# A nanobody interface on an Acetobacteraceae tetratricopeptide repeat protein

An exposed isoleucine, with acidic neighbours on the same helix, marked the site at which a nanobody (VHH) was modelled against a tetratricopeptide repeat protein from Acetobacteraceae. All structures described here were predicted by computation, and the effects of mutations were judged from those modelled interfaces rather than measured.

Target sequence: MNYQLSPYHRHFLFPTWIRRIRARKIIRLANQARDARQWSLATENFHEALKQVPHRYDLWVQYGHALKESGLIIDAELSYRIALHGNPECADTYLQLGHVLKLQNRLAEAKAAYQEASRLDPNLSKNI

Starting nanobody sequence: QVQLQESGGGLVQAGGSLRLSCAASGSTSSIRVTDWDRQAPGKQRELVATINRGGLFLYADSVKGRFTISRDNAKNTVYLQMNSLKPEDTAVYYCNARGSGPGFNTRSYWGQGTQVTVSS

In silico complex, binder last:
């Protein structure tokens, strides 16, 4: 039916060790594009990398950043939520979720995300 | 403008399966993300599953491993395959299409909902 990318649904063509090898170069390209502020290219490469290594929740955060910078704030929200699903104790990711919810004018939900960020890291609340 | 039509709900015994459909029409190219939410009697609406245009998805913990969200781009339709249904899955299920407006503005469109009832 449709192609699907998710930590919960895995239709992999290659073994894990091959997928890790393929992902290394793609991640390097994604990071280079990000550092050069080429956000559209960064999102494409992070997406391709995550097809190979969807358990890399740190990359879901980076993908979220690139999506947000590309103006795709709804997509960025989803990427941050996937990251939090795998790493639920990351205060910075809750902060970023709050920011993209605020950009969507979803202020009550943004407040809840900011509160969770502050609960996880009290020093973070000083910068909200 | 986007219009959503949910279908596929009904009455099913515990352990059974249903497939919900959310067919979108109108300005569907603006849709970035489609959610399935549910609301049981006396409870707050909760997110069940989300899928974006690129095929990224997320599930609520209560349904992971049992539900699968998917999309058919040619039909502008999002599906929720619900397997191993439990009485606690009983709810009205809503699809919600979210898209970009001008600038960072967003638009949200809701279907009217479809009832799913799971008997023990």
């Amino acid at each position: 039916m449709n192609y699907q990318l998710s930590p919960y649904h895995r239709h992999f063509l290659f073994p894990t060790w091959i997928r890790r090898i393929r992902a290394r170069k793609i991640i390097r390209l994604a990071n280079q594009a990000r550092d050069a502020r080429q956000w559209s290219l960064a999102t494409e490469n992070f997406h391709e990398a995550l097809k190979q290594v969807p358990h890399r929740y740190d990359l879901w955060v980076q993908y979220g950043h690139a999506l947000k910078e590309s103006g795709l704030i709804i997509d960025a929200e989803l990427s941050y939520r996937i990251a939090l699903h795998g790493n639920p104790e990351c205060a910075d990711t809750y902060l970023q979720l709050g920011h993209v919810l605020k950009l969507q004018n979803r202020l009550a939900e943004a407040k809840a995300a900011y509160q969770e960020a502050s609960r996880l890291d009290p020093n973070l609340s000083k910068n909200i | 403008q986007v219009q959503l039509q949910e279908s596929g709900g009904g009455l099913v015994q515990a352990g059974g399966s249903l497939r919900l459909s959310c067919a979108a029409s109108g300005s569907t190219s603006s849709i970035r993300v489609t959610d399935w939410d549910r609301q049981a009697p006396g409870k707050q609406r909760e997110l069940v599953a989300t899928i974006n245009r690129g095929g990224l998805f997320l599930y609520a913990d209560s349904v992971k491993g049992r539900f699968t969200i998917s999309r058919d781009n040619a039909k502008n339709t999002v599906y929720l395959q619900m397997n191993s249904l439990k009485p606690e899955d009983t709810a009205v299920y809503y699809c919600n299409a979210r898209g970009s407006g001008p600038g960072f503005n967003t638009r949200s469109y809701w279907g009217q909902g479809t009832q799913v009832t799971v008997s023990s």

Residues are numbered sequentially along each chain, not by an antibody scheme. In the starting model, the target's isoleucine, I74, was surrounded by binder residues R32 and V33 of CDR1 and R98 and T106 of CDR3. The arginines also formed salt bridges with the target's D75 and E77, respectively. CDR2 lay against target W60, L78, R81 and I82 and the N-terminal loop. Each variant was made from, and compared with, the working design, meaning the best design up to that point.

## Hydrophobic contacts of CDR2 and CDR3

The mutation L56P replaced a CDR2 leucine that rested against target W60. It was predicted to weaken binding greatly. The binder could no longer be placed reliably, so no new contacts could be read. Proline has a shorter reach than leucine and restricts the backbone, and either property may have disturbed the fit against the tryptophan.

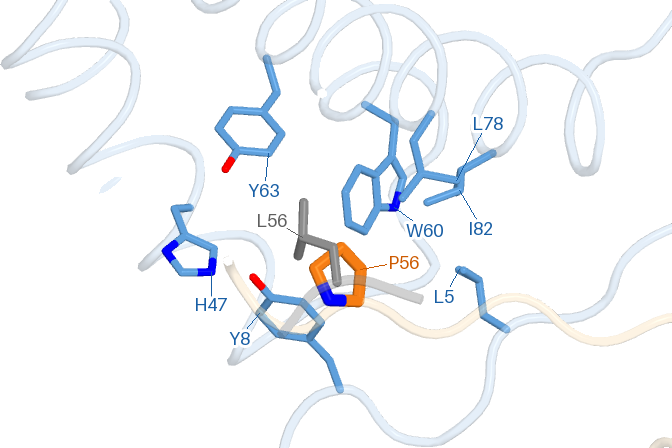
L56P near target Y8, H47, W60 and L78, with the old side chain in gray, the new one in orange and target residues in blue. Only one of the repeated predictions is pictured each time, with dashes for its possible hydrogen bonds; some don't hold up in repeat predictions, and the text doesn't count them.

In CDR3, F104L removed an aromatic ring that lay on target G71 and I73. The variant ranked about level with the working design and was not kept. The leucine only grazed I73, which suggested that the ring's fuller contact contributed little.

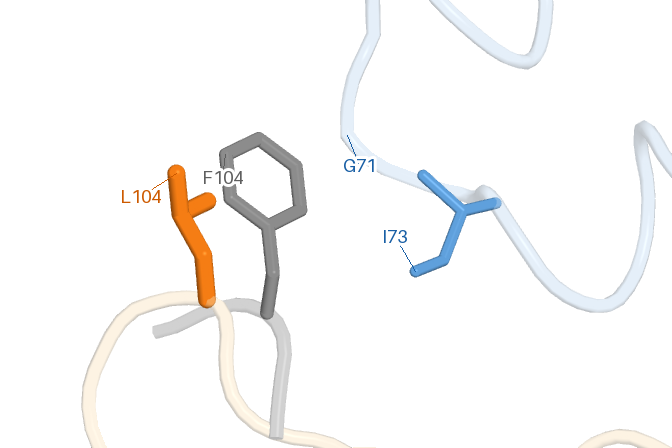
F104L beside target G71 and I73.

F57Y added a hydroxyl to the CDR2 phenylalanine that lay along target Q4, L5 and S6. The mutation was predicted to be harmless but brought no gain, and it was not adopted. The tyrosine settled against S6 and P7 instead, as though the target's N-terminal loop could accommodate a ring in more than one way.

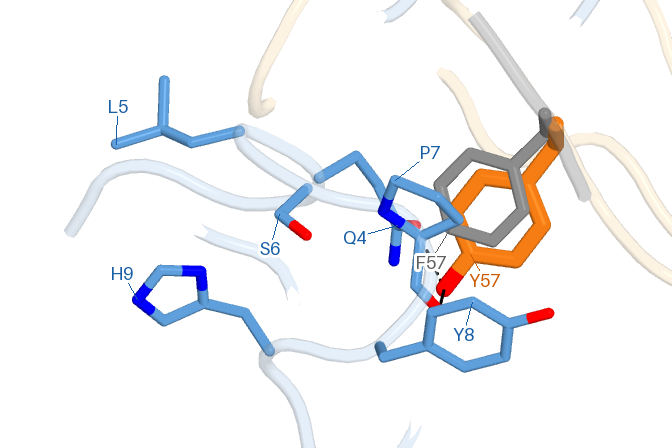
F57Y along the target loop from Q4 to H9.

## The charged helix face around I74

R32Y put a tyrosine in place of the CDR1 arginine that leaned on target I74 and paired with D75. The variant ranked far lower, and its position on the target was uncertain. Tyrosine can cover a hydrophobic side chain but carries no positive charge, so loss of the salt bridge was a likely cause.

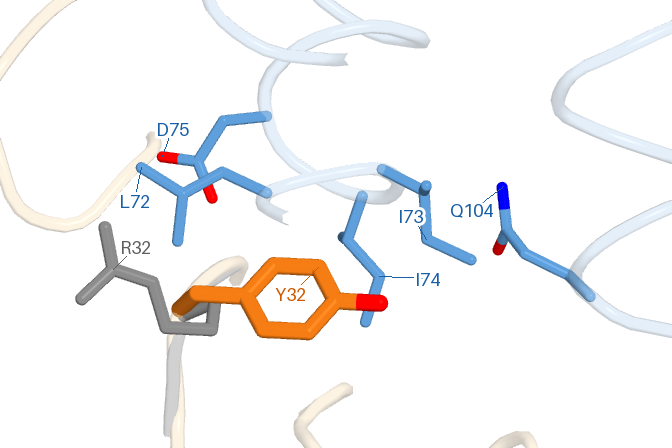
R32Y, with the variant laid onto the earlier design's pose, near target I74 and D75.

R32H gave the same position, with its contacts to target I74 and D75, a smaller ring. It was predicted to weaken binding, and again no dependable arrangement of the complex emerged. Histidine is shorter than arginine and mostly uncharged at neutral pH, so it was probably a poor partner for the aspartate. The working design kept R32.

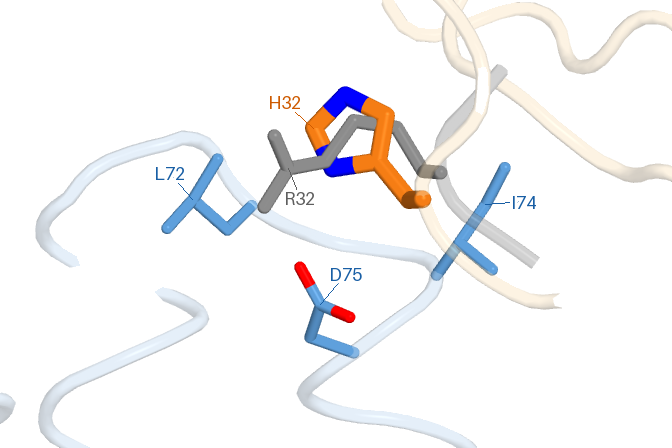
R32H beside target L72, I74 and D75.

L58D introduced an acid where a CDR2 leucine had nestled among target L78, R81 and I82. This was predicted to be very harmful, and the model gave no trustworthy placement. Although aspartate might in principle pair with R81, the patch was largely nonpolar, and burying a charge there while giving up the leucine's packing was probably costly.

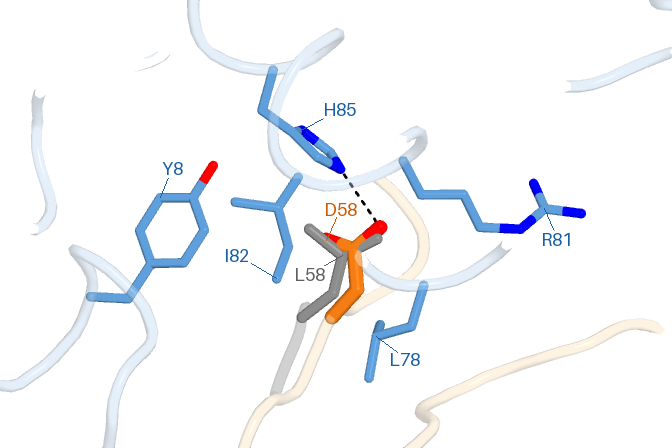
L58D among target L78, R81 and I82.

One variant combined R32M, at the arginine contacting target I74 and D75, with F57L, at the ring lying on target Q4, L5 and S6. It ranked far below the working design, with a binding mode too uncertain to interpret. Methionine retains much of arginine's length without its charge, so the result agreed with a need for the salt bridge, but the effect of F57L could not be separated.

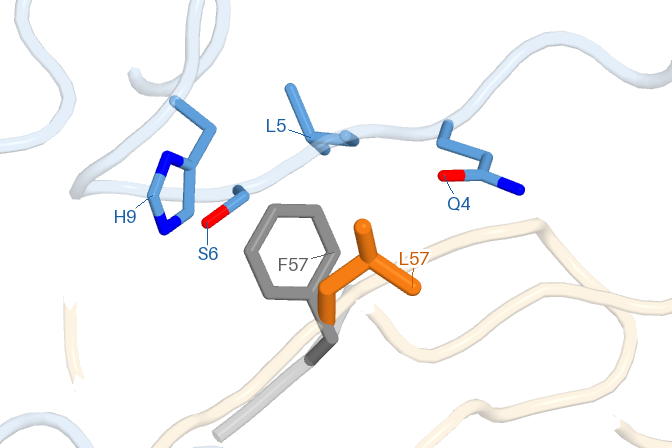
The F57L mutation of this pair, beside target Q4, L5, S6 and H9.

G55V and R98H were also made together. Binder G55 had no consistent target contact, whereas R98 lay against I74 and formed a salt bridge with E77, close to the like charge of target R106. The pair was predicted to weaken binding severely, and no reliable complex was obtained. Histidine may have lost the pairing with E77, or the branched valine may have strained the CDR2 turn; neither mutation was tested alone.

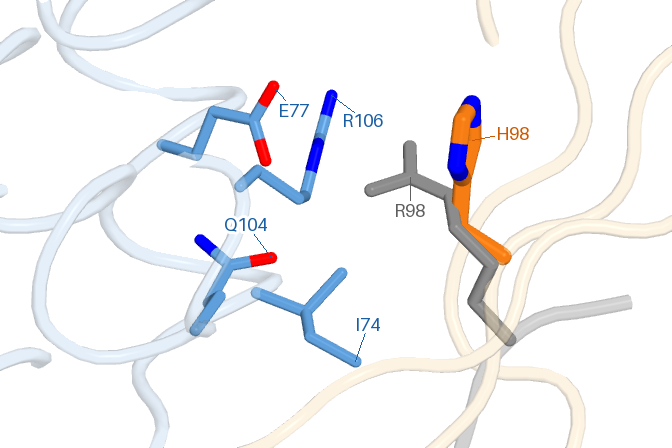
The R98H mutation of this pair, near target I74, E77, Q104 and R106.

## The rim and the loop glycines

F104W enlarged the CDR3 ring that sat on target G71 and I73. Predicted binding was essentially unchanged, and the phenylalanine stayed. Tryptophan kept the contact with G71 but not that with I73. With a smaller and a larger side chain both tolerated, this position seemed to have no closely shaped pocket to fill.

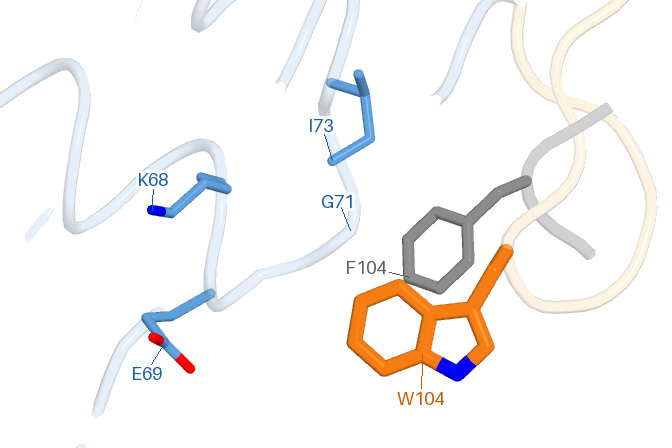
F104W near target K68, E69, G71 and I73.

G55S added a small polar side chain to a CDR2 glycine that had no lasting contact with the target. It was predicted to be harmless, though no improvement, and was set aside. The serine found no stable partner either, so there was apparently room for it but little for it to do.

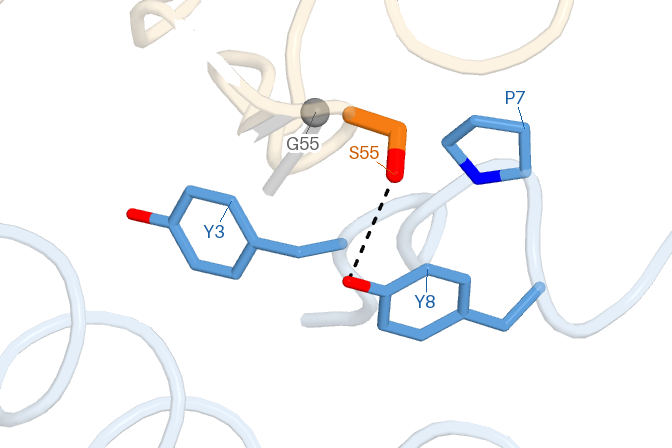
G55S near target Y3, P7 and Y8.

G55S was then combined with F57Y, changing both that glycine and the ring on target Q4, L5 and S6. The variant ranked about the same as the working design, which was still the starting sequence. The serine brushed target P7 and the tyrosine rested on it, but meeting at this proline seemed to offer no more than either mutation had alone.

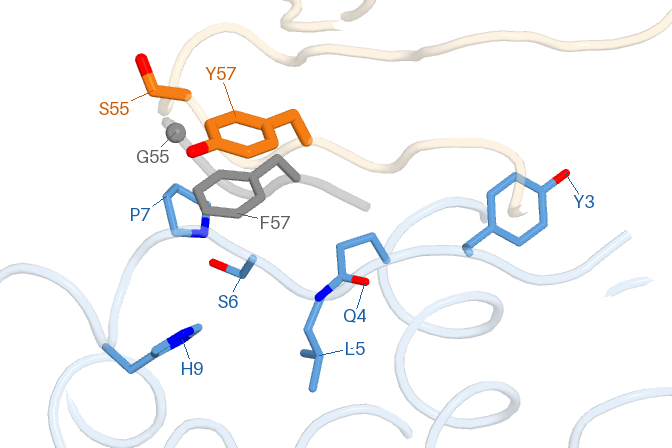
G55S and F57Y beside target Y3, Q4, S6 and P7.

G54L and G101Y replaced a glycine in each of CDR2 and CDR3. Binder G54 had only skimmed target H47, and G101 had no persistent contact. Together the mutations were predicted to strengthen binding, and both entered the working design. L54 made light contact with target H47, Y63 and D75, while Y101 still had no regular partner. These contacts hardly explained the gain. The leucine may have filled some space, or losing the glycines may have made the loops less flexible, and neither mutation could be credited alone.

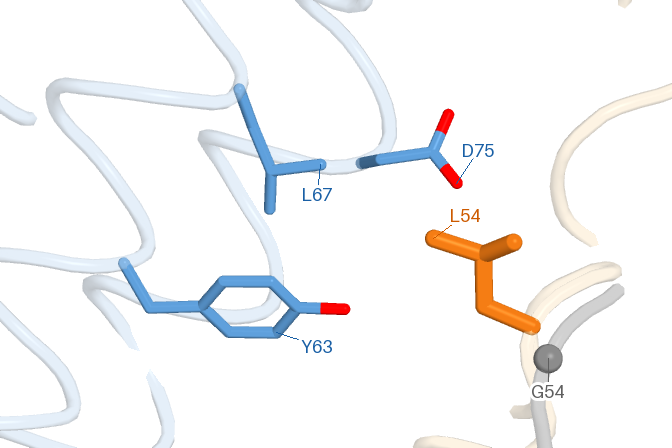
The G54L mutation of this pair, near target Y63, L67 and D75.

On that background, G99A added a methyl group to a CDR3 glycine at the edge of target I74. The variant ranked higher and became the working design. The alanine still touched I74 only lightly. Elsewhere, binder D61 gained a hydrogen bond to target N2, and binder N52 lost its hydrogen bond to D75. The local contacts did not account for the result, although alanine may have steadied the loop next to R98.

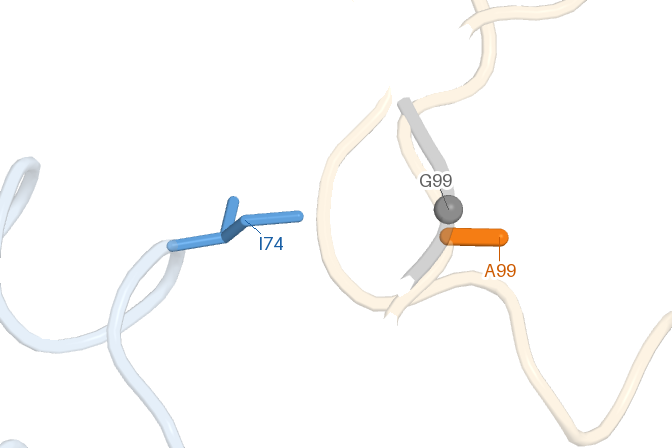
G99A beside target I74.

## The G71 turn and the surface under CDR2

S100Q lengthened a CDR3 serine that had just reached target G71 and I74. The mutation was predicted to be helpful and was carried forward. The glutamine formed hydrogen bonds to the backbone of target G71 and I73, suggesting that its amide could reach polar groups that serine was too short to engage. Contacts also shifted near the target's N-terminus: binder F57 gained H9 and lost L5, binder L47 left M1, and the bond from binder D61 to N2 disappeared.

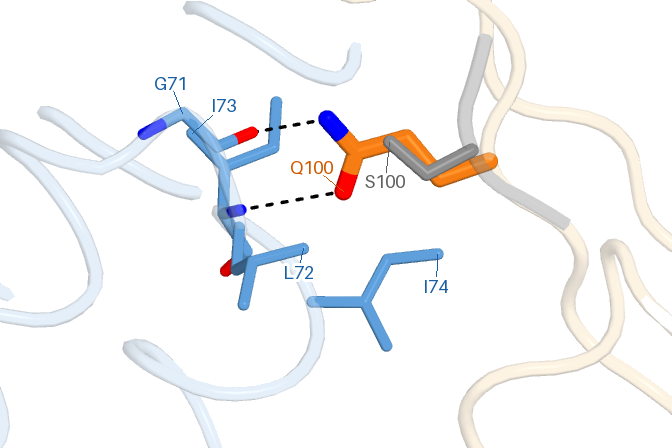
S100Q along target G71, L72, I73 and I74.

N52S and F104L shortened two binder side chains at once. In the working design, N52 lay against target L78, and F104 now covered L103 as well as G71 and I73. The ranking hardly moved, and the pair was not retained. S52 kept only a glancing contact with L78, and L104 held G71 and I73 without L103. Binder L54 moved from H47 to D75 and binder L56 picked up L78, so neighbouring leucines may have compensated for the smaller serine.

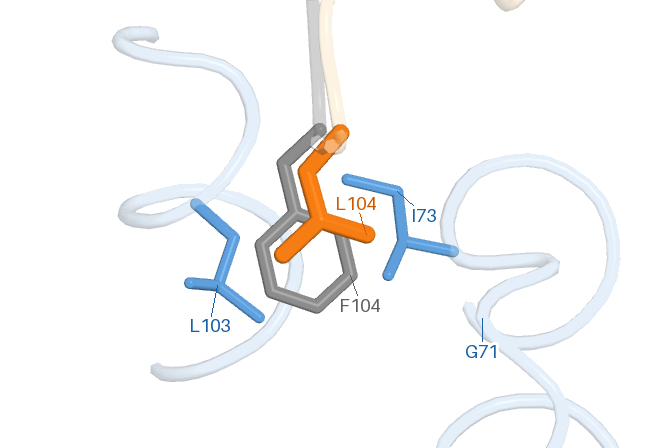
The F104L mutation of this pair, beside target G71, I73 and L103.

L56P was made again in the updated working design, where the leucine contacted target Y8, H47 and W60. It was predicted to weaken binding and was discarded. This time the complex could be interpreted, and the proline reached only W60. Binder F57 also lost target S6, while binder T106 gained Q104. The reduced coverage supported the idea that this position needed leucine's reach, its backbone freedom, or both.

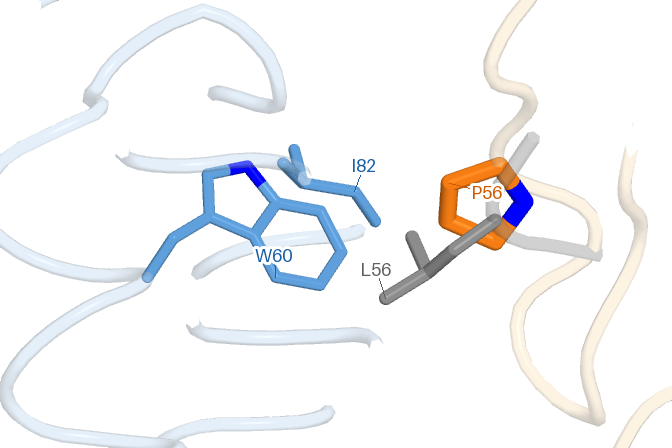
L56P, with the old binder laid onto the new pose, near target W60 and I82.

F104L was likewise repeated on its own, replacing the ring that spanned target G71, I73 and L103. It was predicted to be harmless, without benefit, and the working design kept F104. The leucine stayed on G71 and I73 and gave up L103, a contact that therefore appeared dispensable.

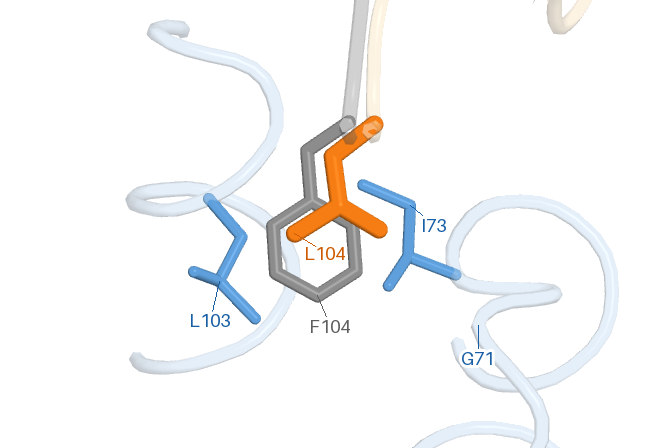
F104L near target G71, I73 and L103.

F57N exchanged the CDR2 ring, by then resting on target S6, Y8 and H9, for a small amide. The variant ranked about equal to the working design and did not replace it. The asparagine formed a hydrogen bond to the backbone of target Q4, and binder L47 regained its contact with M1. These interactions may have offset the lost aromatic packing.

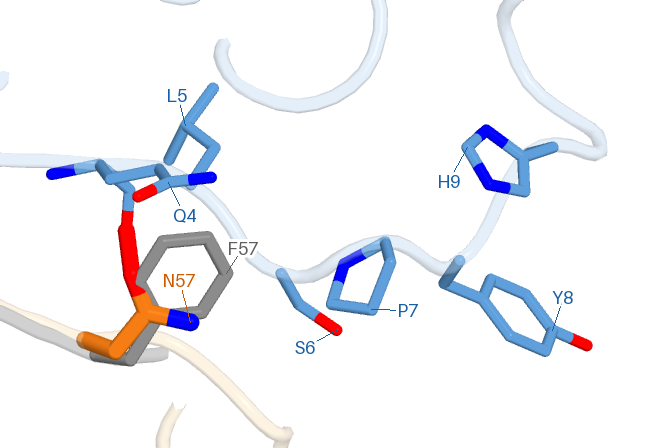
F57N along target Q4, S6, Y8 and H9.

## The interface as a whole

The best design overall carried G54L, G99A, S100Q and G101Y. It ranked far higher than the starting nanobody, and its interface was predicted with confidence.

Final nanobody sequence: QVQLQESGGGLVQAGGSLRLSCAASGSTSSIRVTDWDRQAPGKQRELVATINRLGLFLYADSVKGRFTISRDNAKNTVYLQMNSLKPEDTAVYYCNARAQYPGFNTRSYWGQGTQVTVSS

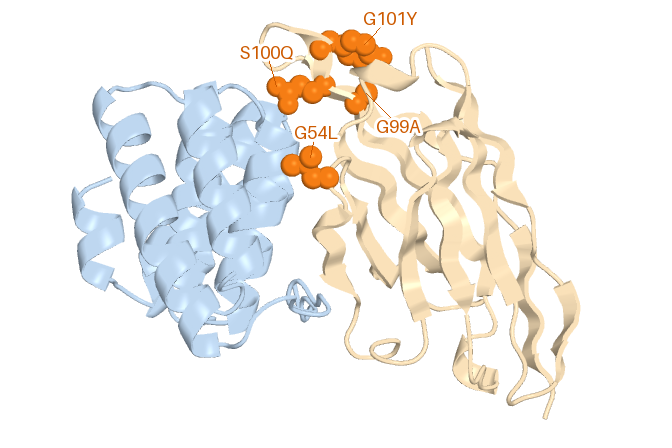
The final complex, with the target in pale blue, the binder in pale orange and side chains that differ from the start as orange spheres.

The predictions favored a binder that enclosed target I74 while pairing with the acids beside it. Binder R32 and R98 did both, laying their long side chains against the isoleucine and forming salt bridges with D75 and E77, while V33 and T106 completed the surround. The case for arginine was direct at position 32 and weaker at 98, which was changed only together with G55V. In CDR2, the models favored leucines at 56 and 58, facing the largely nonpolar surface around target W60 and L78.

Predicted gains came from enlarging small loop residues: alanine at binder position 99, a glutamine at 100 long enough to reach the target backbone at G71 and I73, and L54 with Y101 as a pair. Other binder positions were permissive. Position 104 accepted phenylalanine, leucine or tryptophan, position 57 accepted phenylalanine, tyrosine or asparagine, and serine was tolerated at 55 and, alongside F104L, at 52. The predictions argued against removing the arginine at 32, placing proline at 56 or an acid at 58, and combining valine at 55 with histidine at 98.